Nanobody variants against a tail assembly chaperone

Target, a tail assembly chaperone: MKEITKKIEYKGNEYKLVFNLNVMEEIQNKYGTVARWGEITDGGKKNEPNIKALRFGITCMINEGIEIDNDEKGTDIPLLTEKQVGRIISELGIEEVAEQMQSAVVDSTKSSEKNS

Starting nanobody (VHH): QVQLVESGGGLVQAGDSLRLSCAASGRTSSLGAMAWFRQAPGKEREFVAAILQLFGTTYYADSVRGRFTISKDNAKNTVNLRMNSLKSEDTAIYYCAARRPLQGYDIEKPENYNYWGQGTQVTVSS

Structure prediction before any mutation:
Amino acid sequence: MKEITKKIEYKGNEYKLVFNLNVMEEIQNKYGTVARWGEITDGGKKNEPNIKALRFGITCMINEGIEIDNDEKGTDIPLLTEKQVGRIISELGIEEVAEQMQSAVVDSTKSSEKNS
Amino acid sequence: QVQLVESGGGLVQAGDSLRLSCAASGRTSSLGAMAWFRQAPGKEREFVAAILQLFGTTYYADSVRGRFTISKDNAKNTVNLRMNSLKSEDTAIYYCAARRPLQGYDIEKPENYNYWGQGTQVTVSS
């Protein structure tokens, strides 16, 4: 059961961070693999942390949450642009938002993970 | 705060295998990467292996590539280092380290890690 939903809260709005197949496909389309996206977002070996990659992933996750809520509730709340998400990250702090994003991704993949 | 505790060190013969474990406790959901470093007497602490929290990408020092394997168990909040084909030059204190997301450019540099264990001794006799 996938009951855990990570969220970020900004100016009275609550944004769910959803990491599912739709989000994975968007990331794959832009970065090739989700593993590559994770590597460049973190900084990895000889990579600098990539703020654009972080923002893109968070934008995808927030917007999937909005789309799911719209479908379930019959609403039409608009999606966020990457620049809007960038402002949210700037206000809340990049480390805090990155931590929430990472927790959401890890929790979403936990039940399918095999011990390596 | 995150605490790291290593285990599994000991005295072994050249050619043997050994498995180190690192148990993480505290706010472990905030960790972006975990790594192993080692320090031999009279030498600087050197990178051994690292693993990213997101999707488990692994990195290895050239001196251990093909012999050592890093892995993680998210359910137990542990990171393991399986060391095969041990050599006398692998003798060192092995340290577990962890860093928060976006903490640095080079996963191989110890200054880019926020949390460190106390170390466990590995001695490989020939």
């Amino acid at each position: 059961m996938k009951e855990i939903t990570k969220k970020i809260e900004y100016k009275g709005n609550e944004y769910k961070l959803v990491f599912n197949l739709n989000v994975m496909e968007e990331i794959q389309n832009k970065y090739g693999t989700v593993a590559r996206w994770g590597e460049i977002t973190d900084g990895g070996k000889k990579n600098e942390p990539n703020i654009k990659a972080l923002r893109f992933g968070i934008t995808c996750m927030i917007n999937e949450g909005i789309e799911i809520d719209n479908d379930e509730k019959g609403t039409d709340i608009p999606l966020l642009t990457e620049k809007q998400v960038g402002r949210i990250i700037s206000e809340l702090g990049i480390e805090e938002v990155a931590e929430q994003m990472q927790s959401a991704v890890v929790d979403s993949t936990k039940s399918s993970e095999k011990n390596s | 705060q995150v605490q790291l505790v290593e285990s599994g060190g000991g005295l072994v013969q050249a050619g043997d295998s050994l498995r180190l474990s690192c148990a993480a406790s505290g706010r472990t959901s905030s960790l972006g990467a975990m790594a192993w470093f080692r320090q031999a007497p009279g030498k600087e602490r050197e990178f051994v292996a690292a693993i990213l929290q997101l999707f488990g990408t692994t990195y290895y020092a050239d001196s251990v590539r093909g012999r050592f394997t890093i892995s993680k168990d998210n359910a137990k909040n542990t990171v393991n280092l399986r060391m095969n084909s041990l050599k006398s030059e692998d003798t060192a204190i092995y340290y577990c380290a962890a860093r928060r997301p976006l903490q640095g450019y080079d996963i191989e540099k110890p200054e880019n890690y926020n949390y460190w264990g106390q170390g466990t001794q590995v001695t490989v006799s020939s």

The site combined two helical stretches of the target, roughly V34–D42 and I94–K110, with the loop G44–P49. The nanobody's CDR1 lay against target E99 and Q102, CDR2 reached between the helices, and CDR3 spanned the loop and target D42, I94 and A98. Numbering is sequential along each chain and follows no antibody scheme. All structures and binding effects described here were computed, and none was measured in the laboratory. Each variant was made from, and compared with, the best design up to that point, called the working design.

1. The first change was L31→T in CDR1, where leucine made a backbone hydrogen bond to target Q102. It was predicted to stabilize the complex, and the variant became the working design. T31 kept that bond, while binder S30 gained a hydrogen bond to target E99 and framework residue N74 settled against target V106. Since the new contacts arose elsewhere, the smaller, branched side chain may have helped by adjusting how the loop sat.

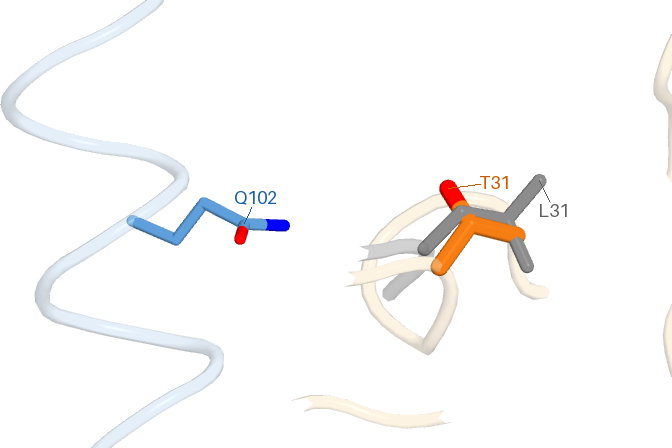
L31→T beside target Q102, with the old side chain in gray, the new one in orange and target residues in blue. Each close-up shows one of several predicted models, with close polar atoms joined by dashes; the text counts only contacts that most of the models share.

2. In CDR3, I107→T replaced a side chain that rested on target G44 and K45. Predicted stability stayed about the same, and the change was not kept. T107 only grazed target G43 and G44, but binder T57 now met target E39 and binder L102 made a backbone hydrogen bond to target D42. These gains may have offset the lost packing.

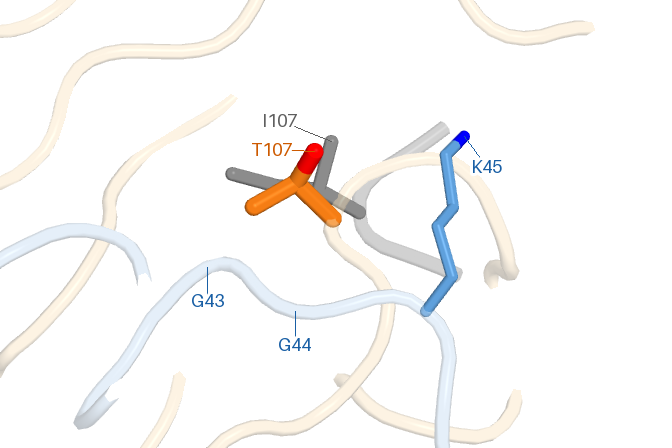
I107→T with target G43, G44 and K45.

3. This variant paired S30→T in CDR1 with F55→E in CDR2. S30 had hydrogen-bonded to target E99, and F55 had nestled among target F19, V34, A35, W37 and V105. Together the changes were predicted to destabilize the complex greatly, and both were dropped. T30 hardly reached target E99, and E55 lay only against target G38. Swapping an aromatic ring for a charge in a hydrophobic pocket was the likelier cause, although neither change was tested alone.

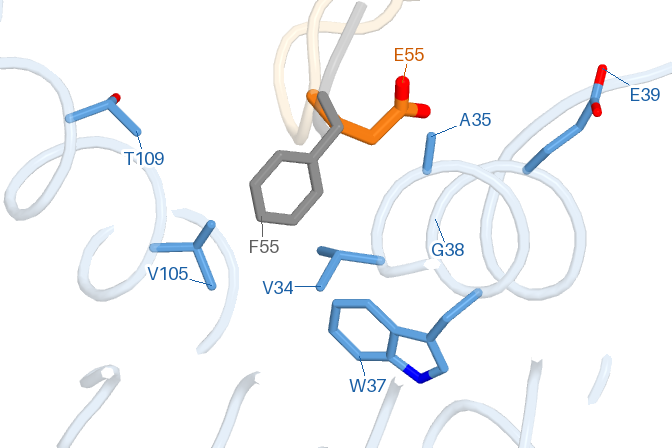
F55→E with target V34, A35, W37, G38 and V105 among the residues shown.

4. G104→I added a branched side chain in CDR3, where glycine had made only glancing contact with target D42, G43, N47 and P49. A large destabilization was predicted, so glycine stayed. I104 packed against target P49, while binder N74 lost its contact with target V106. Glycine permits tight turns and close approaches, and losing that freedom may have cost more than the new packing returned.

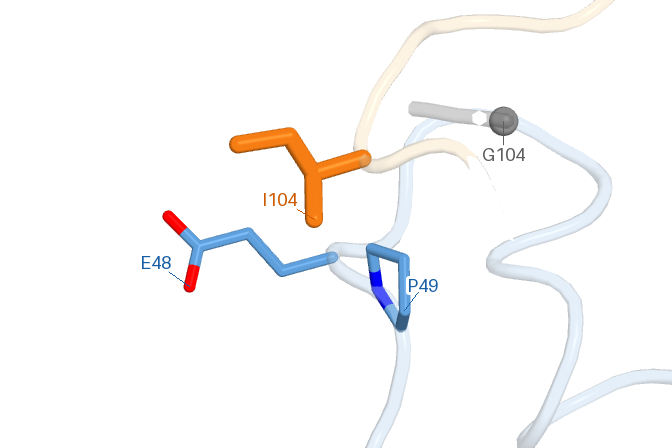
G104→I near target E48 and P49, with the old binder superposed on the new pose.

5. G104→N put a polar residue in place of the same lightly contacting glycine. This was predicted to destabilize the complex, though less than isoleucine, and was not kept. N104 merely brushed target D42 and G43. Binder R99 gained a hydrogen bond to the backbone of target D42, and binder N74 again left target V106. Both results suggested that the loop needed glycine's small size or flexibility.

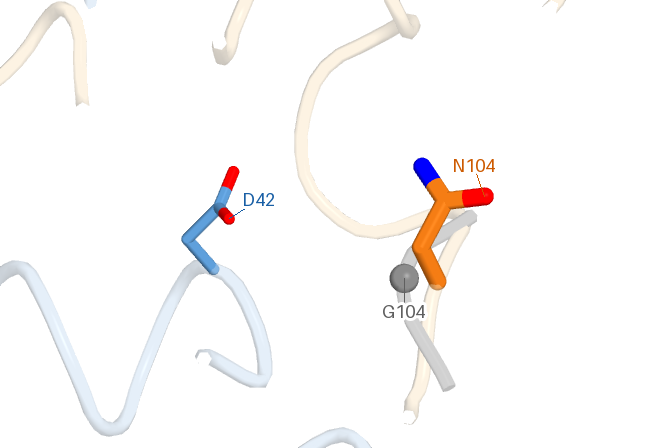
G104→N beside target D42.

6. Y105→R exchanged a CDR3 tyrosine that leaned on target E48. The complex was predicted to be about as stable as before, and the working design kept tyrosine. R105 preserved the packing and added a salt bridge to target E48. An ion pair on a surface loop competes with water, which may be why it brought no clear gain.

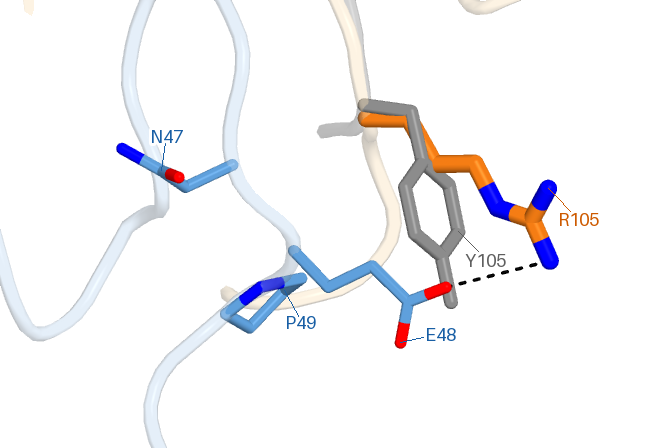
Y105→R with target N47, E48 and P49.

7. S30→R in CDR1 came together with N112→S in CDR3. S30 had hydrogen-bonded to target E99, whereas N112 had no lasting contact with the target. The pair was predicted to stabilize the complex, and both entered the working design. R30 lay along target E99 and formed a salt bridge with it. Binder S29 also packed against target E99 and binder D106 against target K46, while binder P101 drew away from target E99. A long, positive side chain plausibly suited this acidic stretch of helix, but its effect was not separated from that of N112→S.

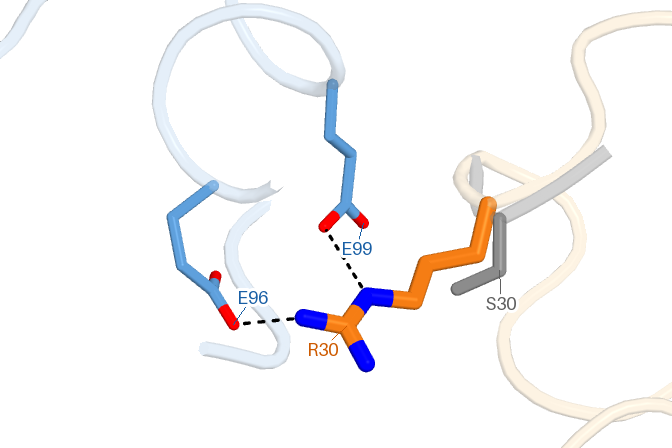
S30→R with target E96 and E99.

8. Two CDR2 changes were combined, G56→S and Y59→R. G56 had skimmed target N115, and Y59 had packed against target E39 and K45 while hydrogen-bonding to E39. The variant was predicted to destabilize the complex and was set aside. R59 formed a salt bridge with target E39 but lacked the ring's packing, S56 made no persistent contact, and binder S29 lost contacts with target E99 and Q102. Either the missing ring or the loss of a flexible glycine could have been responsible.

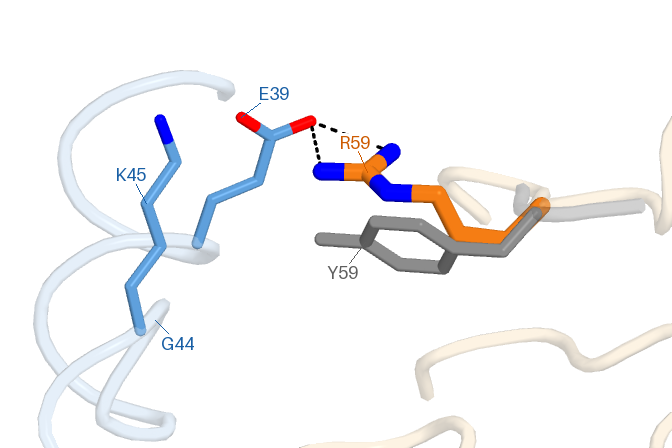
Y59→R with target E39, G44 and K45.

9. R99→D reversed the charge of a CDR3 residue that formed a salt bridge with target D42. The prediction was a strongly destabilized complex, and arginine was retained. The nanobody shifted on the target, with D99 hydrogen-bonding to target N47 and binder S29 leaving target E99 and Q102 for E95. An acid facing target D42 probably turned attraction into repulsion, unsettling the whole pose.

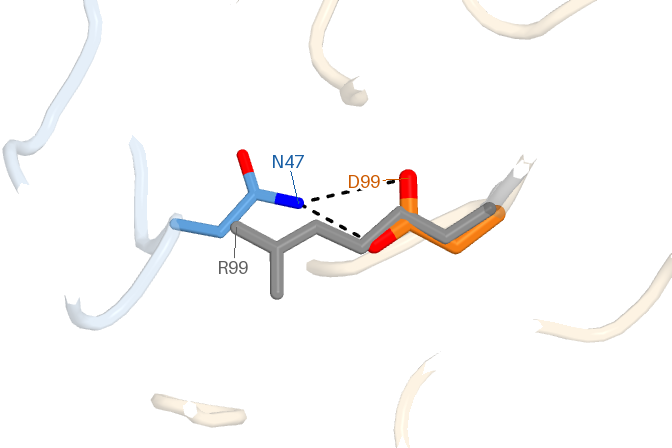
R99→D beside target N47, with the old binder superposed on the new pose.

10. In CDR2, L52→K replaced a leucine lying against target E39 and D42. It was predicted to destabilize the complex severely and was rejected. K52 did form a salt bridge with target D42 and a hydrogen bond to the backbone of target G44. However, binder S29, L54 and N74 lost contacts with target Q102, W37 and V106, respectively. Stripping water from a lysine, with binder R99 already paired to the same acid, may have cost more than the new bonds supplied.

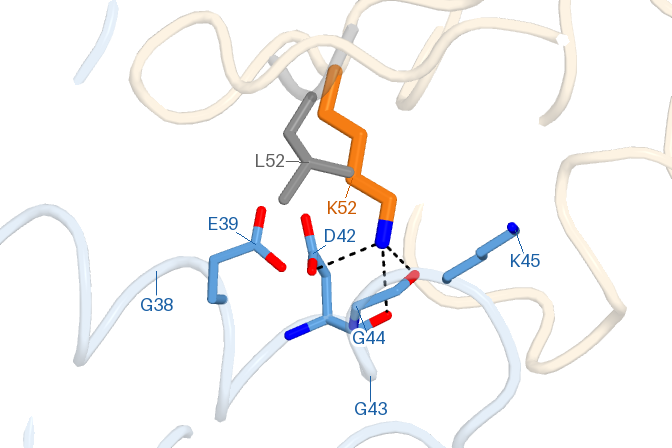
L52→K with target G38, E39 and D42 through K45.

11. T31→S removed a methyl group from the CDR1 residue that made a backbone hydrogen bond to target Q102. This was predicted to destabilize the complex greatly, so threonine remained. S31 kept the bond, but binder Q53 lost its packing with target V106, and binder I107 its backbone hydrogen bond to target G44. The local contacts did not explain so large an effect. Because threonine outperformed both leucine and serine, its compact, branched shape may have supported the loop.

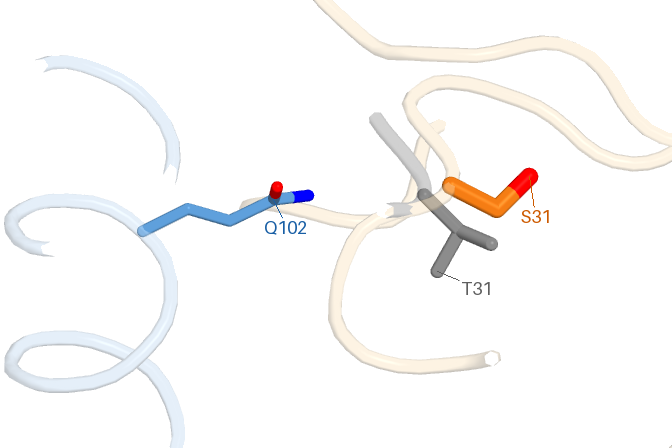
T31→S beside target Q102.

12. T57→N in CDR2 was combined with D106→Y in CDR3. T57 had lightly touched target A35 and E39, and D106 had rested on target K46. Strong destabilization of the complex was predicted, and neither change was kept. N57 hydrogen-bonded to the backbone of target A35, and Y106 lay across target K45 and K46. Meanwhile binder L52, Q53 and L54 lost packing with target E39, V106 and W37, and binder R65 came near the like-charged target K45. Loosening of CDR2 may have outweighed the gains, though it could not be assigned to either change.

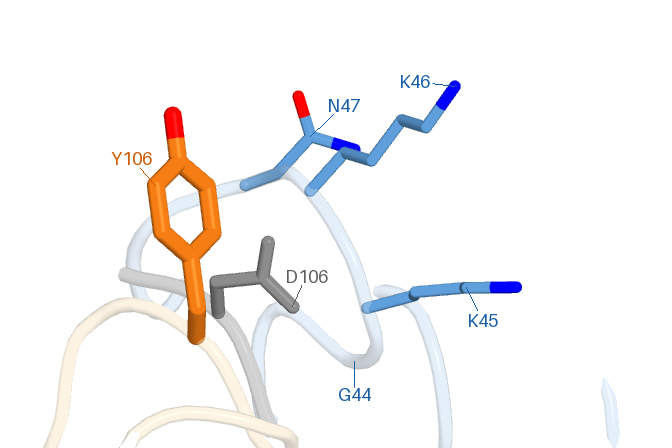
D106→Y with target G44, K45, K46 and N47.

13. This variant carried S29→D in CDR1 and I51→T in CDR2. S29 had packed against and hydrogen-bonded to target E99, with a backbone hydrogen bond to target Q102, while I51 had no regular target contact. The changes were predicted to destabilize the complex and were discarded. D29 bonded to target S103 instead, close to the negative target D107. Binder R27 lost its salt bridge to target E99, although binder R100 gained one. Another acid probably suited this helix poorly, but I51→T could also have disturbed the support beneath CDR2.

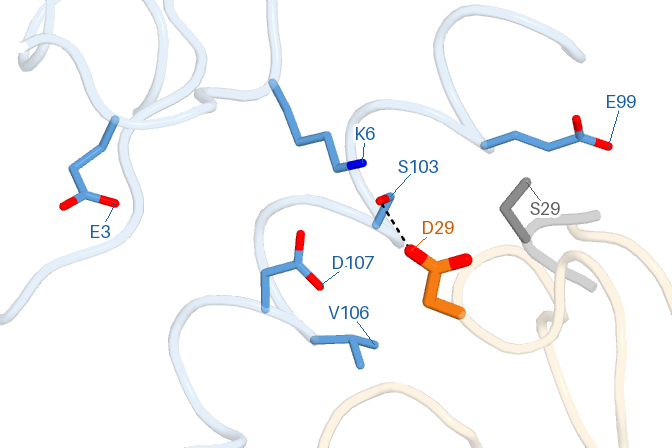
S29→D with target E99, S103, V106 and D107 among the residues shown.

14. R100→G removed a CDR3 side chain that formed a salt bridge with target E95. The complex was predicted to be destabilized, and the working design stood. G100 made no sustained contact, binder R30 lost its salt bridge to target E99, and binder T31 lost its bond to target Q102. The arginine seemed to offer both a matching charge and help in positioning the neighboring loop.

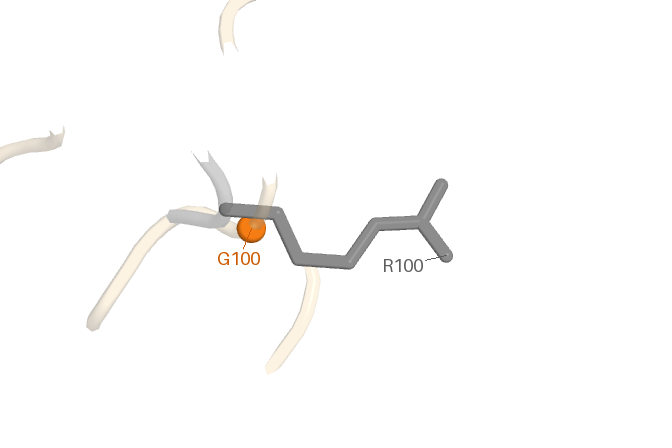
R100→G, with the old binder superposed on the new pose.

15. At the adjacent CDR3 position, P101→L replaced a proline that only just reached target E95, A98 and Q102. The change was predicted to stabilize the complex and was carried forward. L101 packed against target A98 and Q102, and binder D106 gained a hydrogen bond to the backbone of target K46, although binder L102 lost contact with target P49. The longer hydrophobic side chain probably filled space along the helix that proline had left open.

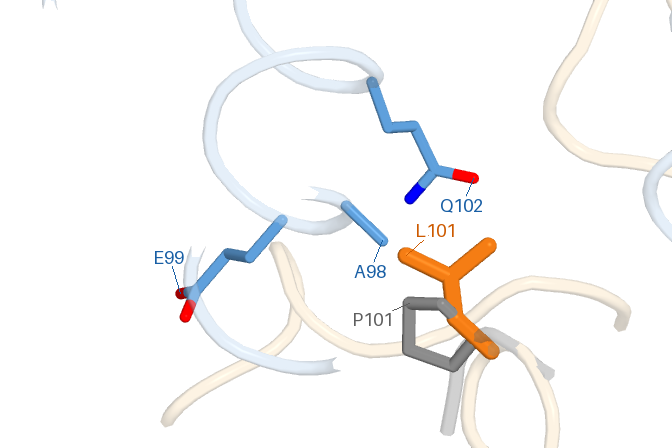
P101→L with target A98, E99 and Q102.

16. Q103→K altered a CDR3 glutamine that hydrogen-bonded to target E95. Its predicted effect on the complex was neutral, so glutamine stayed. K103 packed against target E95 and formed a salt bridge with it, while binder D106 lost its hydrogen bond to target K46. Trading one polar interaction for another apparently left little net benefit.

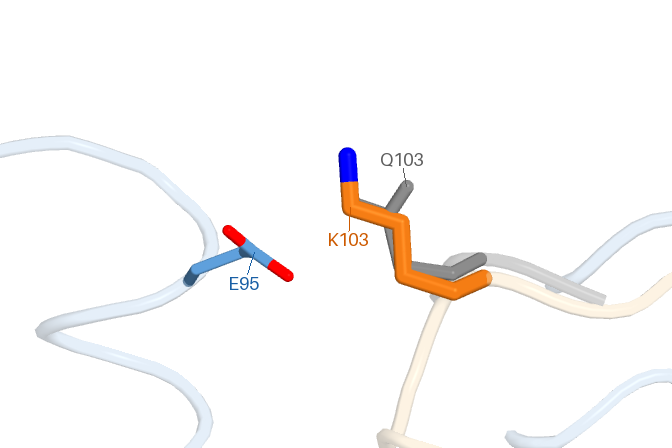
Q103→K beside target E95.

17. F55→S, on its own, replaced the CDR2 ring that sat among target F19, V34, A35, W37, V105 and T109. It was predicted to destabilize the complex greatly and was not adopted. The variant could not be placed reliably on the target, so its contacts were unknown. Along with the earlier variant containing F55→E, this suggested that filling the hydrophobic pocket anchored the nanobody.

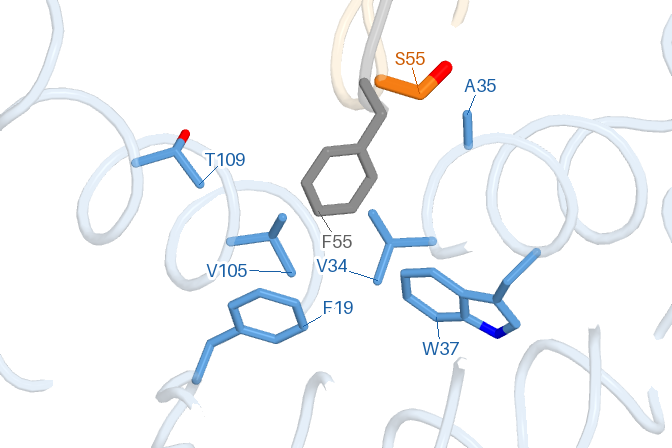
F55→S with target F19, V34, A35, W37, V105 and T109, the variant superposed on the earlier design's pose.

18. L54→W enlarged a CDR2 residue that touched target W37, G38, Q102 and V105. A large destabilization of the complex was predicted, and leucine was kept. W54 lay against target G38, T41, M101 and Q102 and hydrogen-bonded to Q102, but no longer packed with target W37 or V105. Binder N74 lost contact with target V106, and binder L102 with the target's own L54. The rigid indole was probably too bulky to sit where leucine had fitted between the helices.

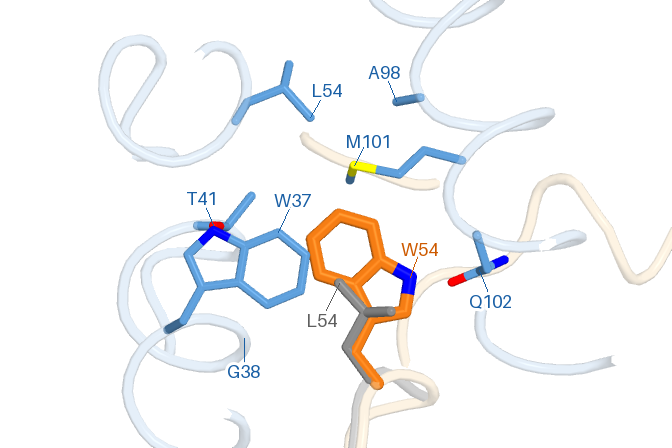
Binder L54→W with target W37, G38, T41, L54, A98, M101 and Q102.

The best design overall was variant 15, which carried S30→R, L31→T, P101→L and N112→S. Together these were predicted to stabilize the complex greatly relative to the starting nanobody, and the interface was modelled with confidence.

Final nanobody: QVQLVESGGGLVQAGDSLRLSCAASGRTSRTGAMAWFRQAPGKEREFVAAILQLFGTTYYADSVRGRFTISKDNAKNTVNLRMNSLKSEDTAIYYCAARRLLQGYDIEKPESYNYWGQGTQVTVSS

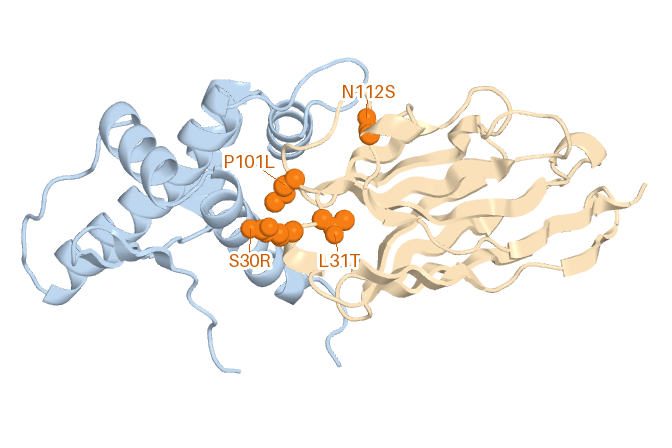
The whole final complex, with the target in pale blue, the nanobody in pale orange and the side chains that differ from the start as orange spheres.

Against this target, the predictions favored a closely fitted hydrophobic center. On the binder, that meant an aromatic F55 in the pocket around target W37 and V105, leucines at 52 and 54, and L101 against target A98 and Q102. Around that center they favored arginines facing the target's acids: R99 at target D42, R100 at target E95 and, with less direct support, R30, which reached target E95, E96 and E99 in the final model. Binder T31 and G104 were preferred as well, probably for loop shape, and Y59 was worth retaining against target E39 and K45, though it was only changed as part of a pair.

The predictions disfavored polar replacements for binder F55, tryptophan at 54, lysine at 52, side chains at 104, and an acid at 99 or possibly at 29. A new salt bridge was not sufficient in itself: those from binder positions 103 and 105 made no clear difference, and those from 52 and 59 came with lost packing and lower predicted stability.